# Editing a nanobody against the toxin HigB-2

The target is HigB-2 from Omnitrophica bacterium RIFCSPHIGHO2_02_FULL_51_18: MQFIETTVFTKLICELLSEKEYWGLQTALAGNPKAGDLIPGGRGLRKIRWRSGKKGKGKSGGIRVIYYCFSTERLYMIYAYEKSKQGDLTKHQLKVLSAYVVKGVL

The starting binder is a nanobody (VHH): EVQLVESGGGLVQAGGSLRLFCAASGFTVSDYVIAWLRQAPGKRREWVALIFPNGKLVYADSVKDRFTISRDNAKNTVSLQMNSLKPEDTAIYFCARFQNYEFDLWGQGTQVTVSS

Predicted starting complex, target first:
């Protein structure tokens, strides 16, 4: 089972989740790789909600993790953001992130 | 009270085999996701193998085809068979229970040392 991270994802997830929270996310996705909802127009991108307690415990909001399920053995971890700072992906963000899916074999 | 206790660690030559055991008390292992994780000196802890209540097994790519996780419901234990061991497998190995989107119960760890 592989969790292949984009460079931007690696930076974001270190800021947004503790190691223990990220292990929890990986464990949940390992149990059900398609747990995240398909994003309309996302060309197979999925969005999953996760809880963060890393900063400001008690007031930490949820995060959104954007990923692509290439197979049950390979997930591409594409992007992450705080729900409090951004509701949905913009059309431009979705276009850019969907390009990773087209090139995600890379 | 609930607890996990690891055993079976030790020193082994590269290419050798070792079997770790995780004994649970106070709960039934088959009701939970049970994981083996490891922490090498100076490195972050990483998951290695998972066993799910439905029997699904998941392995990190670094150990796939060399390590086997299994569950003995009669003994309420989870074990990790480690074959073709490499010096890179040297670490403290932990078992942990996953519940409510987090690992909420940890064993003390057992040391595995693989010499060249």
């Amino acid at each position: 089972m592989q969790f292949i991270e984009t460079t931007v994802f690696t930076k974001l997830i270190c800021e947004l989740l503790s190691e223990k929270e990220y292990w929890g996310l990986q464990t949940a996705l390992a149990g059900n790789p398609k747990a995240g909802d398909l994003i309309p127009g996302g060309r197979g991108l999925r969005k999953i909600r996760w809880r963060s307690g890393k900063k400001g415990k008690g007031k930490s909001g949820g995060i959104r993790v954007i990923y692509y399920c290439f197979s049950t053995e390979r997930l591409y971890m594409i992007y992450a953001y705080e729900k409090s700072k951004q509701g949905d992906l913009t059309k431009h963000q979705l276009k850019v992130l969907s390009a990773y899916v087209v090139k995600g074999v890379l | 009270e609930v607890q996990l206790v690891e055993s079976g660690g030790g020193l082994v030559q590269a290419g050798g085999s070792l079997r770790l055991f995780c004994a649970a008390s106070g709960f039934t292992v088959s009701d939970y996701v049970i994981a083996w994780l490891r922490q090498a000196p100076g490195k972050r802890r990483e998951w290695v193998a998972l066993i799910f209540p439905n029997g699904k097994l998941v392995y990190a790519d670094s150990v796939k085809d060399r390590f086997t996780i299994s569950r003995d419901n009669a003994k309420n234990t989870v074990s990790l068979q480690m074959n073709s061991l490499k010096p890179e497998d040297t670490a403290i190995y932990f078992c942990a229970r996953f519940q409510n989107y987090e690992f909420d119960l940890w064993g003390q760890g057992t040391q595995v040392t693989v010499s060249s």

The site centres on a helical stretch of the target that includes K20, W23, G24, T27, A30 and G31, with strand residues M1, F3 and W50 nearby. Residues are numbered sequentially along each chain, not by an antibody scheme.

All structures and binding changes here come from computation, not from laboratory measurement. Each candidate is made from, and compared with, the best design so far, called the reference.

## Y101I and F103L

With Y101I and F103L, the binder is predicted to bind less avidly. In the reference, these CDR3 rings rest on the target: Y101 on W50, and F103 on W23 and T27. The candidate has no reliable pose, and the loss cannot be assigned to either edit.

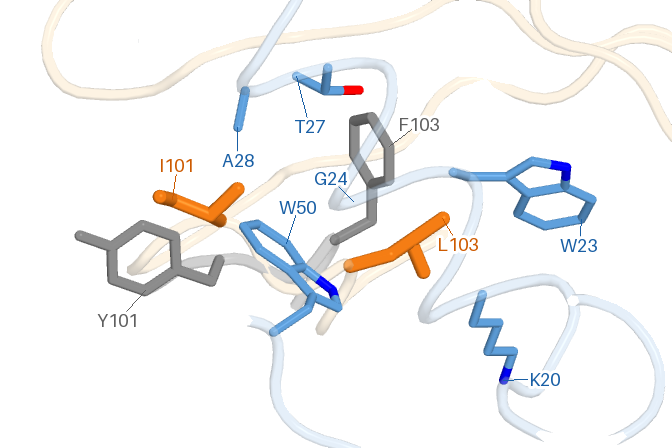
Y101I and F103L near target W23, T27 and W50, with old side chains gray, new ones orange and target residues blue. In every panel, a dashed line is a polar contact in that particular model; the text goes by what most predictions agree on, which may be fewer bonds.

## Y101H

The sequence containing Y101H is predicted to bind with about the same tightness. Histidine lies against target W50 as tyrosine does, so a smaller aromatic ring seems adequate here. The reference keeps Y101.

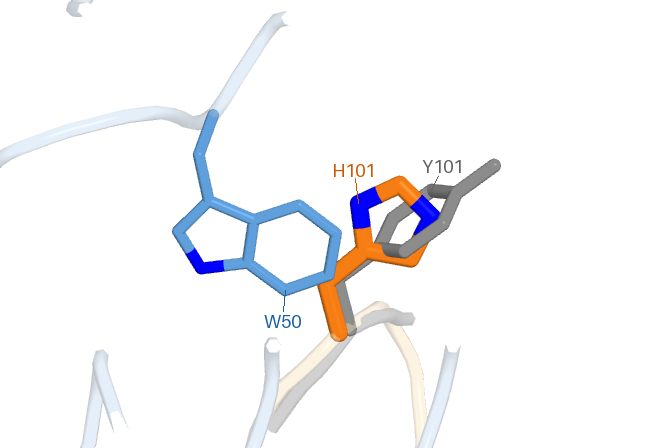
Y101H beside target W50.

## F52S and Y59I

Following F52S and Y59I in CDR2, predicted binding is far weaker. The reference's F52 covers target A30 and G31, while its Y59 makes a backbone hydrogen bond with target M1. Serine may be too small to cover that flat patch, but the paired edits and uncertain pose leave the cause open.

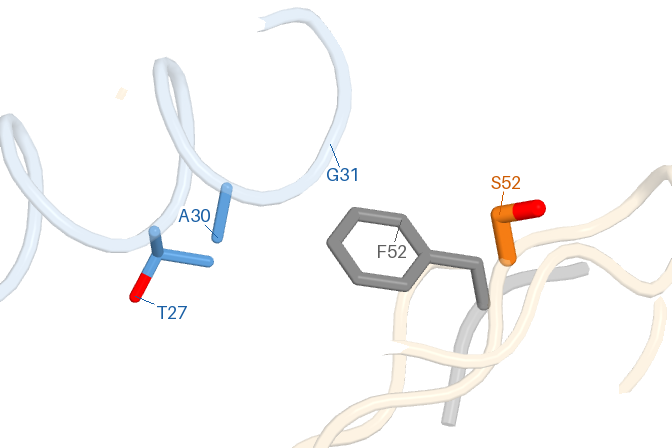
F52S near target T27, A30 and G31.

## V33T and F98Q

With V33T and F98Q, the binder is expected to bind more avidly. In CDR1, V33 only grazes target T27, and threonine makes no lasting contact. In CDR3, F98 lies against target G24 and T27, whereas glutamine hydrogen-bonds to T27. Binder Y101 also gains contact with target G24 and A28.

An amide may suit the threonine hydroxyl better than a nonpolar ring does, although neither edit is tested alone. Both enter the reference.

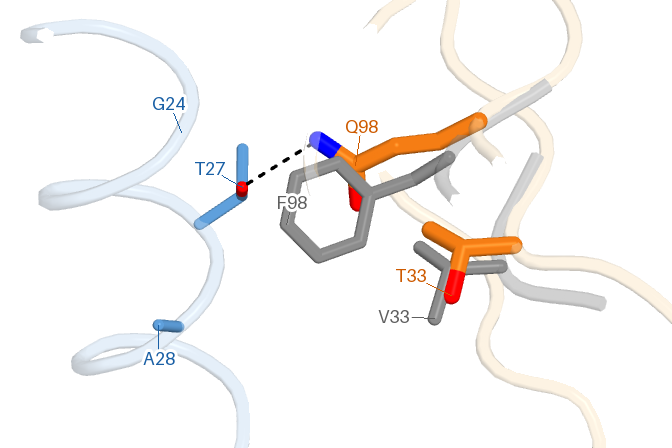
V33T and F98Q near target G24, T27 and A28.

## F52Y and F103L

The sequence containing F52Y and F103L binds more tightly in the model. Tyrosine keeps the old ring's contact with target G31, gives up A30, and adds hydrogen bonds to the backbone of T27 and G31. Where side chains are so small, the backbone is accessible to a hydroxyl.

In CDR3, L103 touches target W23 as phenylalanine does, adds G24, and forms a backbone-to-backbone hydrogen bond with target K20. Either edit could supply the gain, and both are carried forward. F103L also appears in the first candidate, which shows how little a pair reveals about one member.

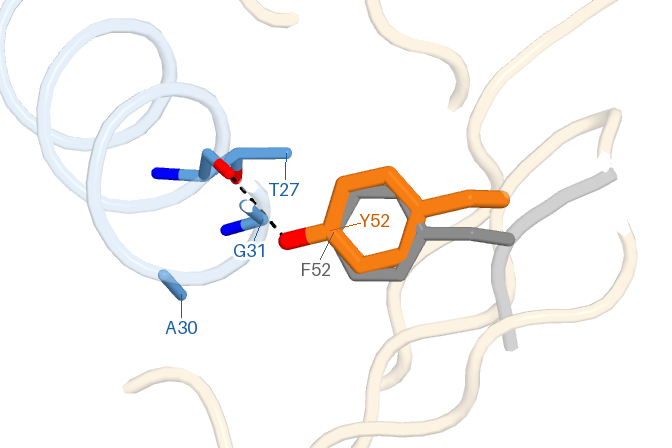
F52Y beside target T27, A30 and G31.

## Y59T

Following Y59T, the binder is predicted to bind about as strongly as before. This position bonds to target M1 through its backbone, which threonine does equally well. The side chain appears to matter little, and Y59 stays.

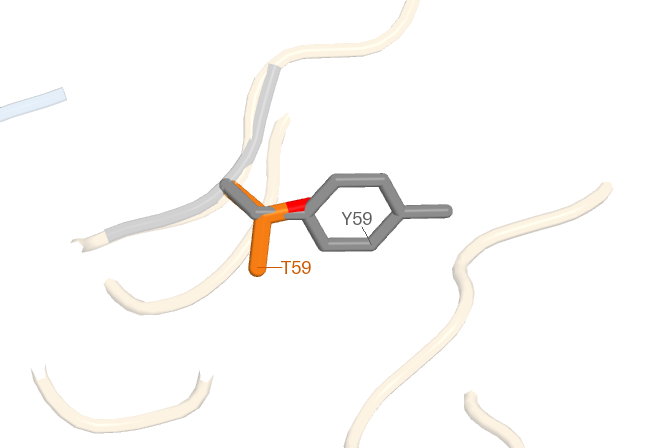
Y59T, with no target residue close enough to be drawn.

## E102Q

With E102Q, predicted binding is less avid. In CDR3, E102 touches target K20 and E21, with its negative charge close to that of E21. Glutamine keeps those contacts and removes the apparent repulsion, but it may also forfeit attraction to the lysine. A distant salt bridge between binder K64 and target E73 disappears too, so the cause is uncertain. E102 remains.

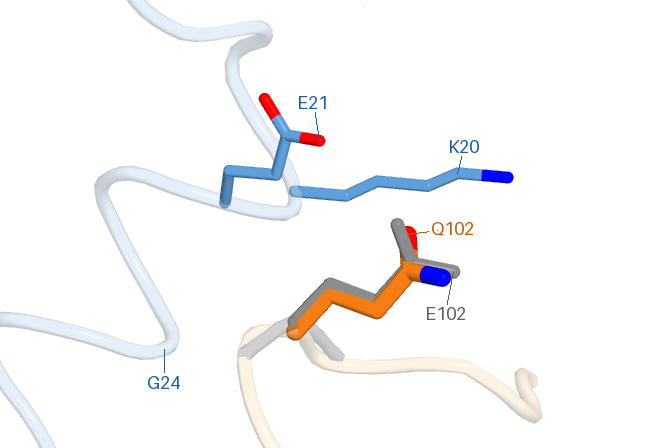
E102Q near target K20, E21 and G24.

## Y52L and Y101R

The sequence containing Y52L and Y101R is predicted to bind far more loosely. Leucine still touches target G31 but cannot make tyrosine's hydrogen bonds. In the current reference, Y101 lies against target W50 and R51 and has a backbone hydrogen bond to W50. Arginine keeps the W50 packing, loses R51, and bonds to the backbone of target R49 instead. Either disruption could contribute.

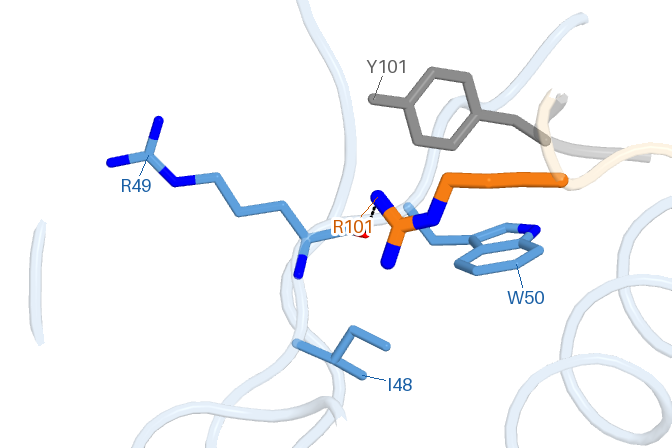
Y101R near target I48, R49 and W50, with the old binder laid onto the new pose.

## Y101D and L103I

Following Y101D and L103I, computed binding is much weaker, and no dependable pose emerges. Aspartate offers little surface to target W50. Isoleucine branches closer to the backbone than leucine and may fit poorly against target W23 and G24. These are plausible causes, but the candidate cannot separate them.

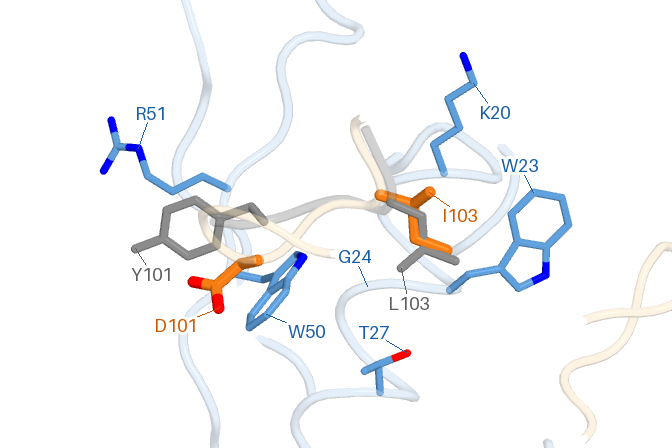
Y101D and L103I near target K20, W23, W50 and R51, with the variant laid onto the earlier design's pose.

## L50S

With L50S, the binder is predicted to bind more avidly. In CDR2, leucine presses against target T27, while serine hardly reaches it. Binder T33 and Q98 also lose their packing on T27, and framework W47 gains contact with target A30.

The contacts alone do not explain the gain, though a smaller side chain may let the surrounding surface settle better. S50 joins the reference.

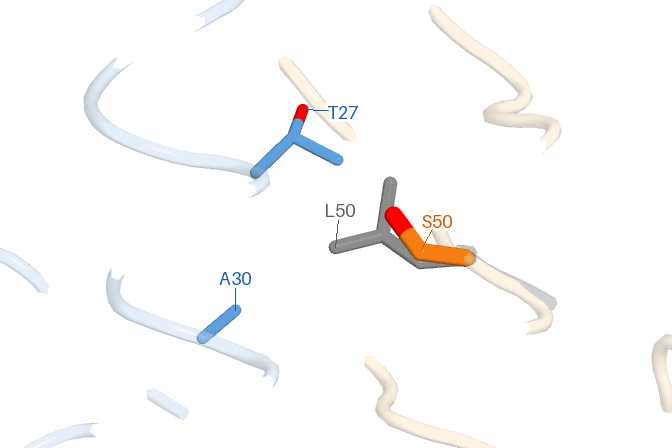
L50S near target T27 and A30.

## Q98F and Y101N

The sequence containing Q98F and Y101N binds far more loosely in the model. Where Q98 now touches only target G24, phenylalanine also reaches T27, A28 and W50. Asparagine at 101 still meets target W50 but loses the backbone hydrogen bond and the R51 contact. Whichever edit is responsible, broader packing at 98 does not rescue the pair.

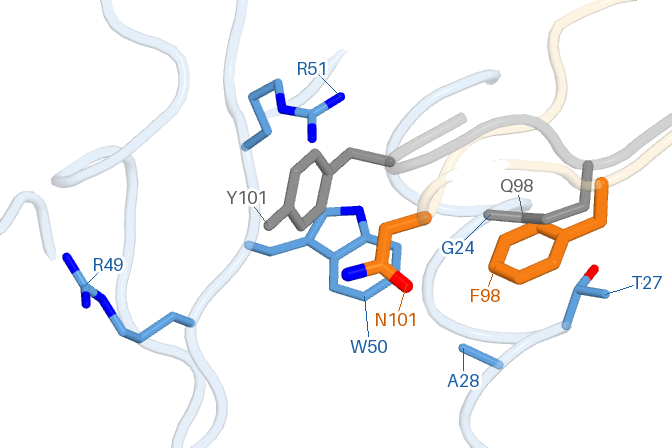
Q98F and Y101N near target G24, T27, A28, W50 and R51.

## L103V

Following L103V, predicted binding is far weaker, and the pose becomes unreliable. This single edit isolates the importance of leucine. Valine is also hydrophobic, but it is shorter and branches next to the backbone. It may be unable to reach target W23 and G24 while preserving the backbone bond to K20.

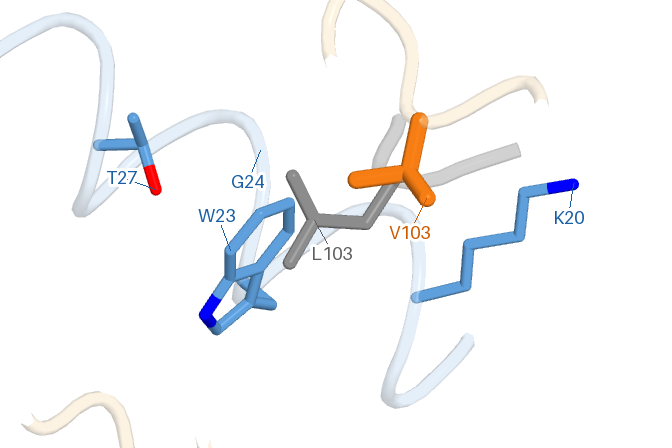
L103V near target K20, W23, G24 and T27.

## Y101M

With Y101M, the binder is expected to bind less avidly. Methionine retains the backbone hydrogen bond to target W50 and the packing on W50 and R51, so lost contacts do not account for the result. A flat, rigid ring may suit tryptophan and arginine better than a flexible chain, consistent with the earlier tolerance of histidine.

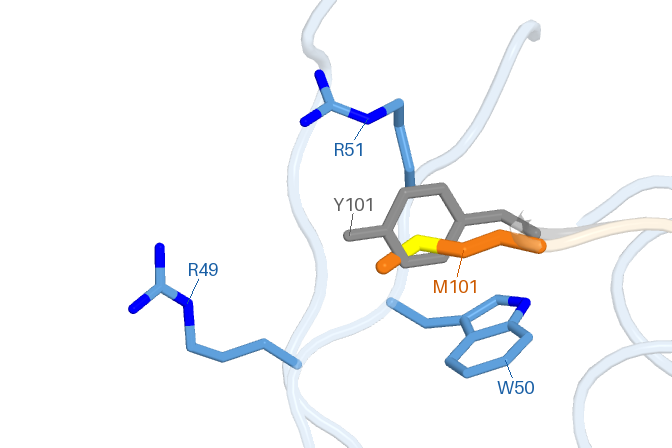
Y101M beside target R49, W50 and R51.

## Y52I and E102R

The sequence containing Y52I and E102R is predicted to bind much more loosely, with no trustworthy pose. Isoleucine lacks the hydroxyl that can bond to the target backbone at T27 and G31. Arginine could attract target E21 but repel K20. Their separate effects are unknown.

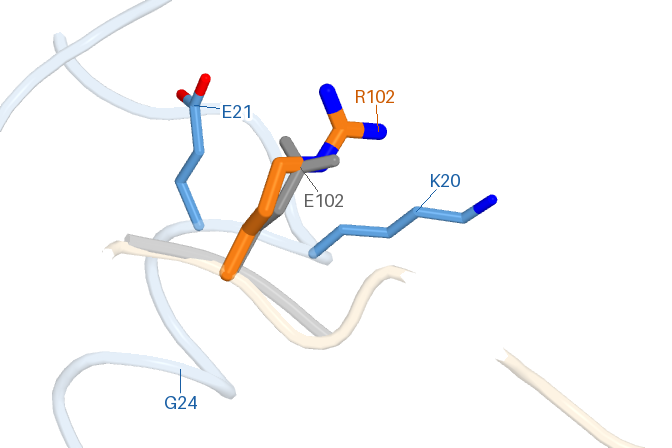
E102R near target K20, E21 and G24.

## Y101H and L103F

Following Y101H and L103F, computed binding is far weaker, and the model cannot place the binder with confidence. Histidine is tolerated in the starting design, which casts suspicion on the bulkier ring at 103, beside target W23 and G24. However, that earlier design also carries F103, so the cost probably depends on the edits accumulated since.

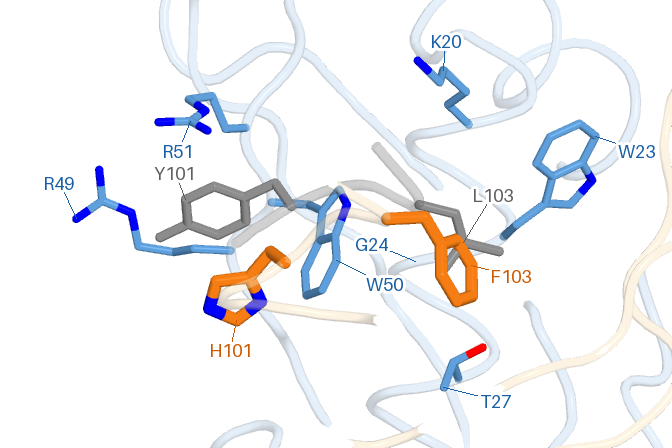
Y101H and L103F near target W23, G24, W50 and R51.

## S50G and L103K

With S50G and L103K, predicted binding is far less avid. Glycine loses serine's marginal contact with target T27. Lysine holds none of leucine's contacts with target K20, W23 and G24. The backbone hydrogen bonds from binder R45 to target W23 and from binder Y101 to target W50 also vanish. Given the L103V result, losing leucine is the likelier cause, though S50G is not tested alone.

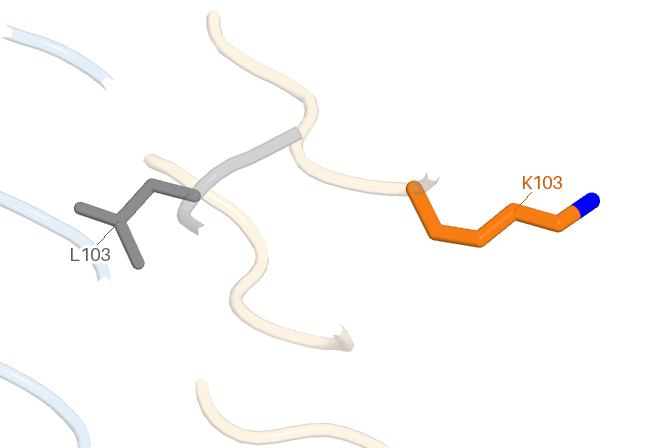
L103K, with the old binder laid onto the new pose and no target residue close enough to be drawn.

## The resulting design

The best design carries V33T, L50S, F52Y, F98Q and F103L: EVQLVESGGGLVQAGGSLRLFCAASGFTVSDYTIAWLRQAPGKRREWVASIYPNGKLVYADSVKDRFTISRDNAKNTVSLQMNSLKPEDTAIYFCARQQNYELDLWGQGTQVTVSS

It is predicted to bind far more strongly than the starting nanobody, and its interface is modelled with confidence.

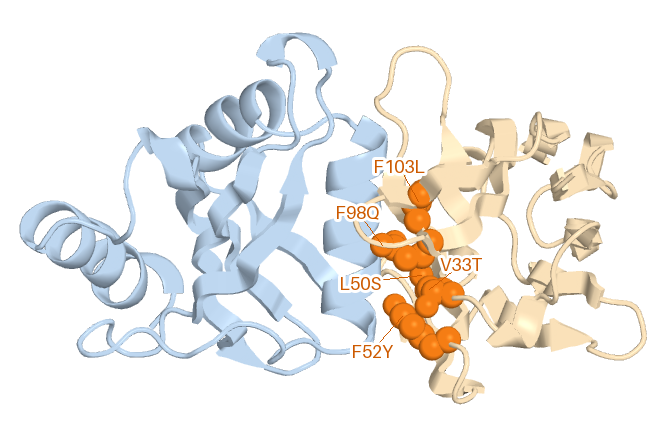
The final complex, with the target pale blue, the binder pale orange and side chains that differ from the start as orange spheres.

## What this target wants from a binder

The predictions favor enclosing target W23 with binder L103 and framework L37, R45 and W106. Leucine is the preferred side chain at 103. Valine alone is very costly, and pairs that replace leucine with isoleucine, phenylalanine or lysine also fare badly.

They favor an aromatic ring at binder 101, against target W50 and R51, and tyrosine at 52, where it can bond to the target backbone at T27 and G31. Near target T27, serine is preferred to leucine at binder 50. Glutamine at 98 and threonine at 33 are supported only as a pair.

At the target's N-terminus, binder W47 covers M1 and F3, while position 59 contributes its backbone and accepts tyrosine or threonine. Between target K20 and E21, glutamate is favored at binder 102 despite the neighbouring like charge.

The modelled results argue against removing the rings at 52 and 101, neutralizing E102, or treating hydrophobic residues as interchangeable at 103.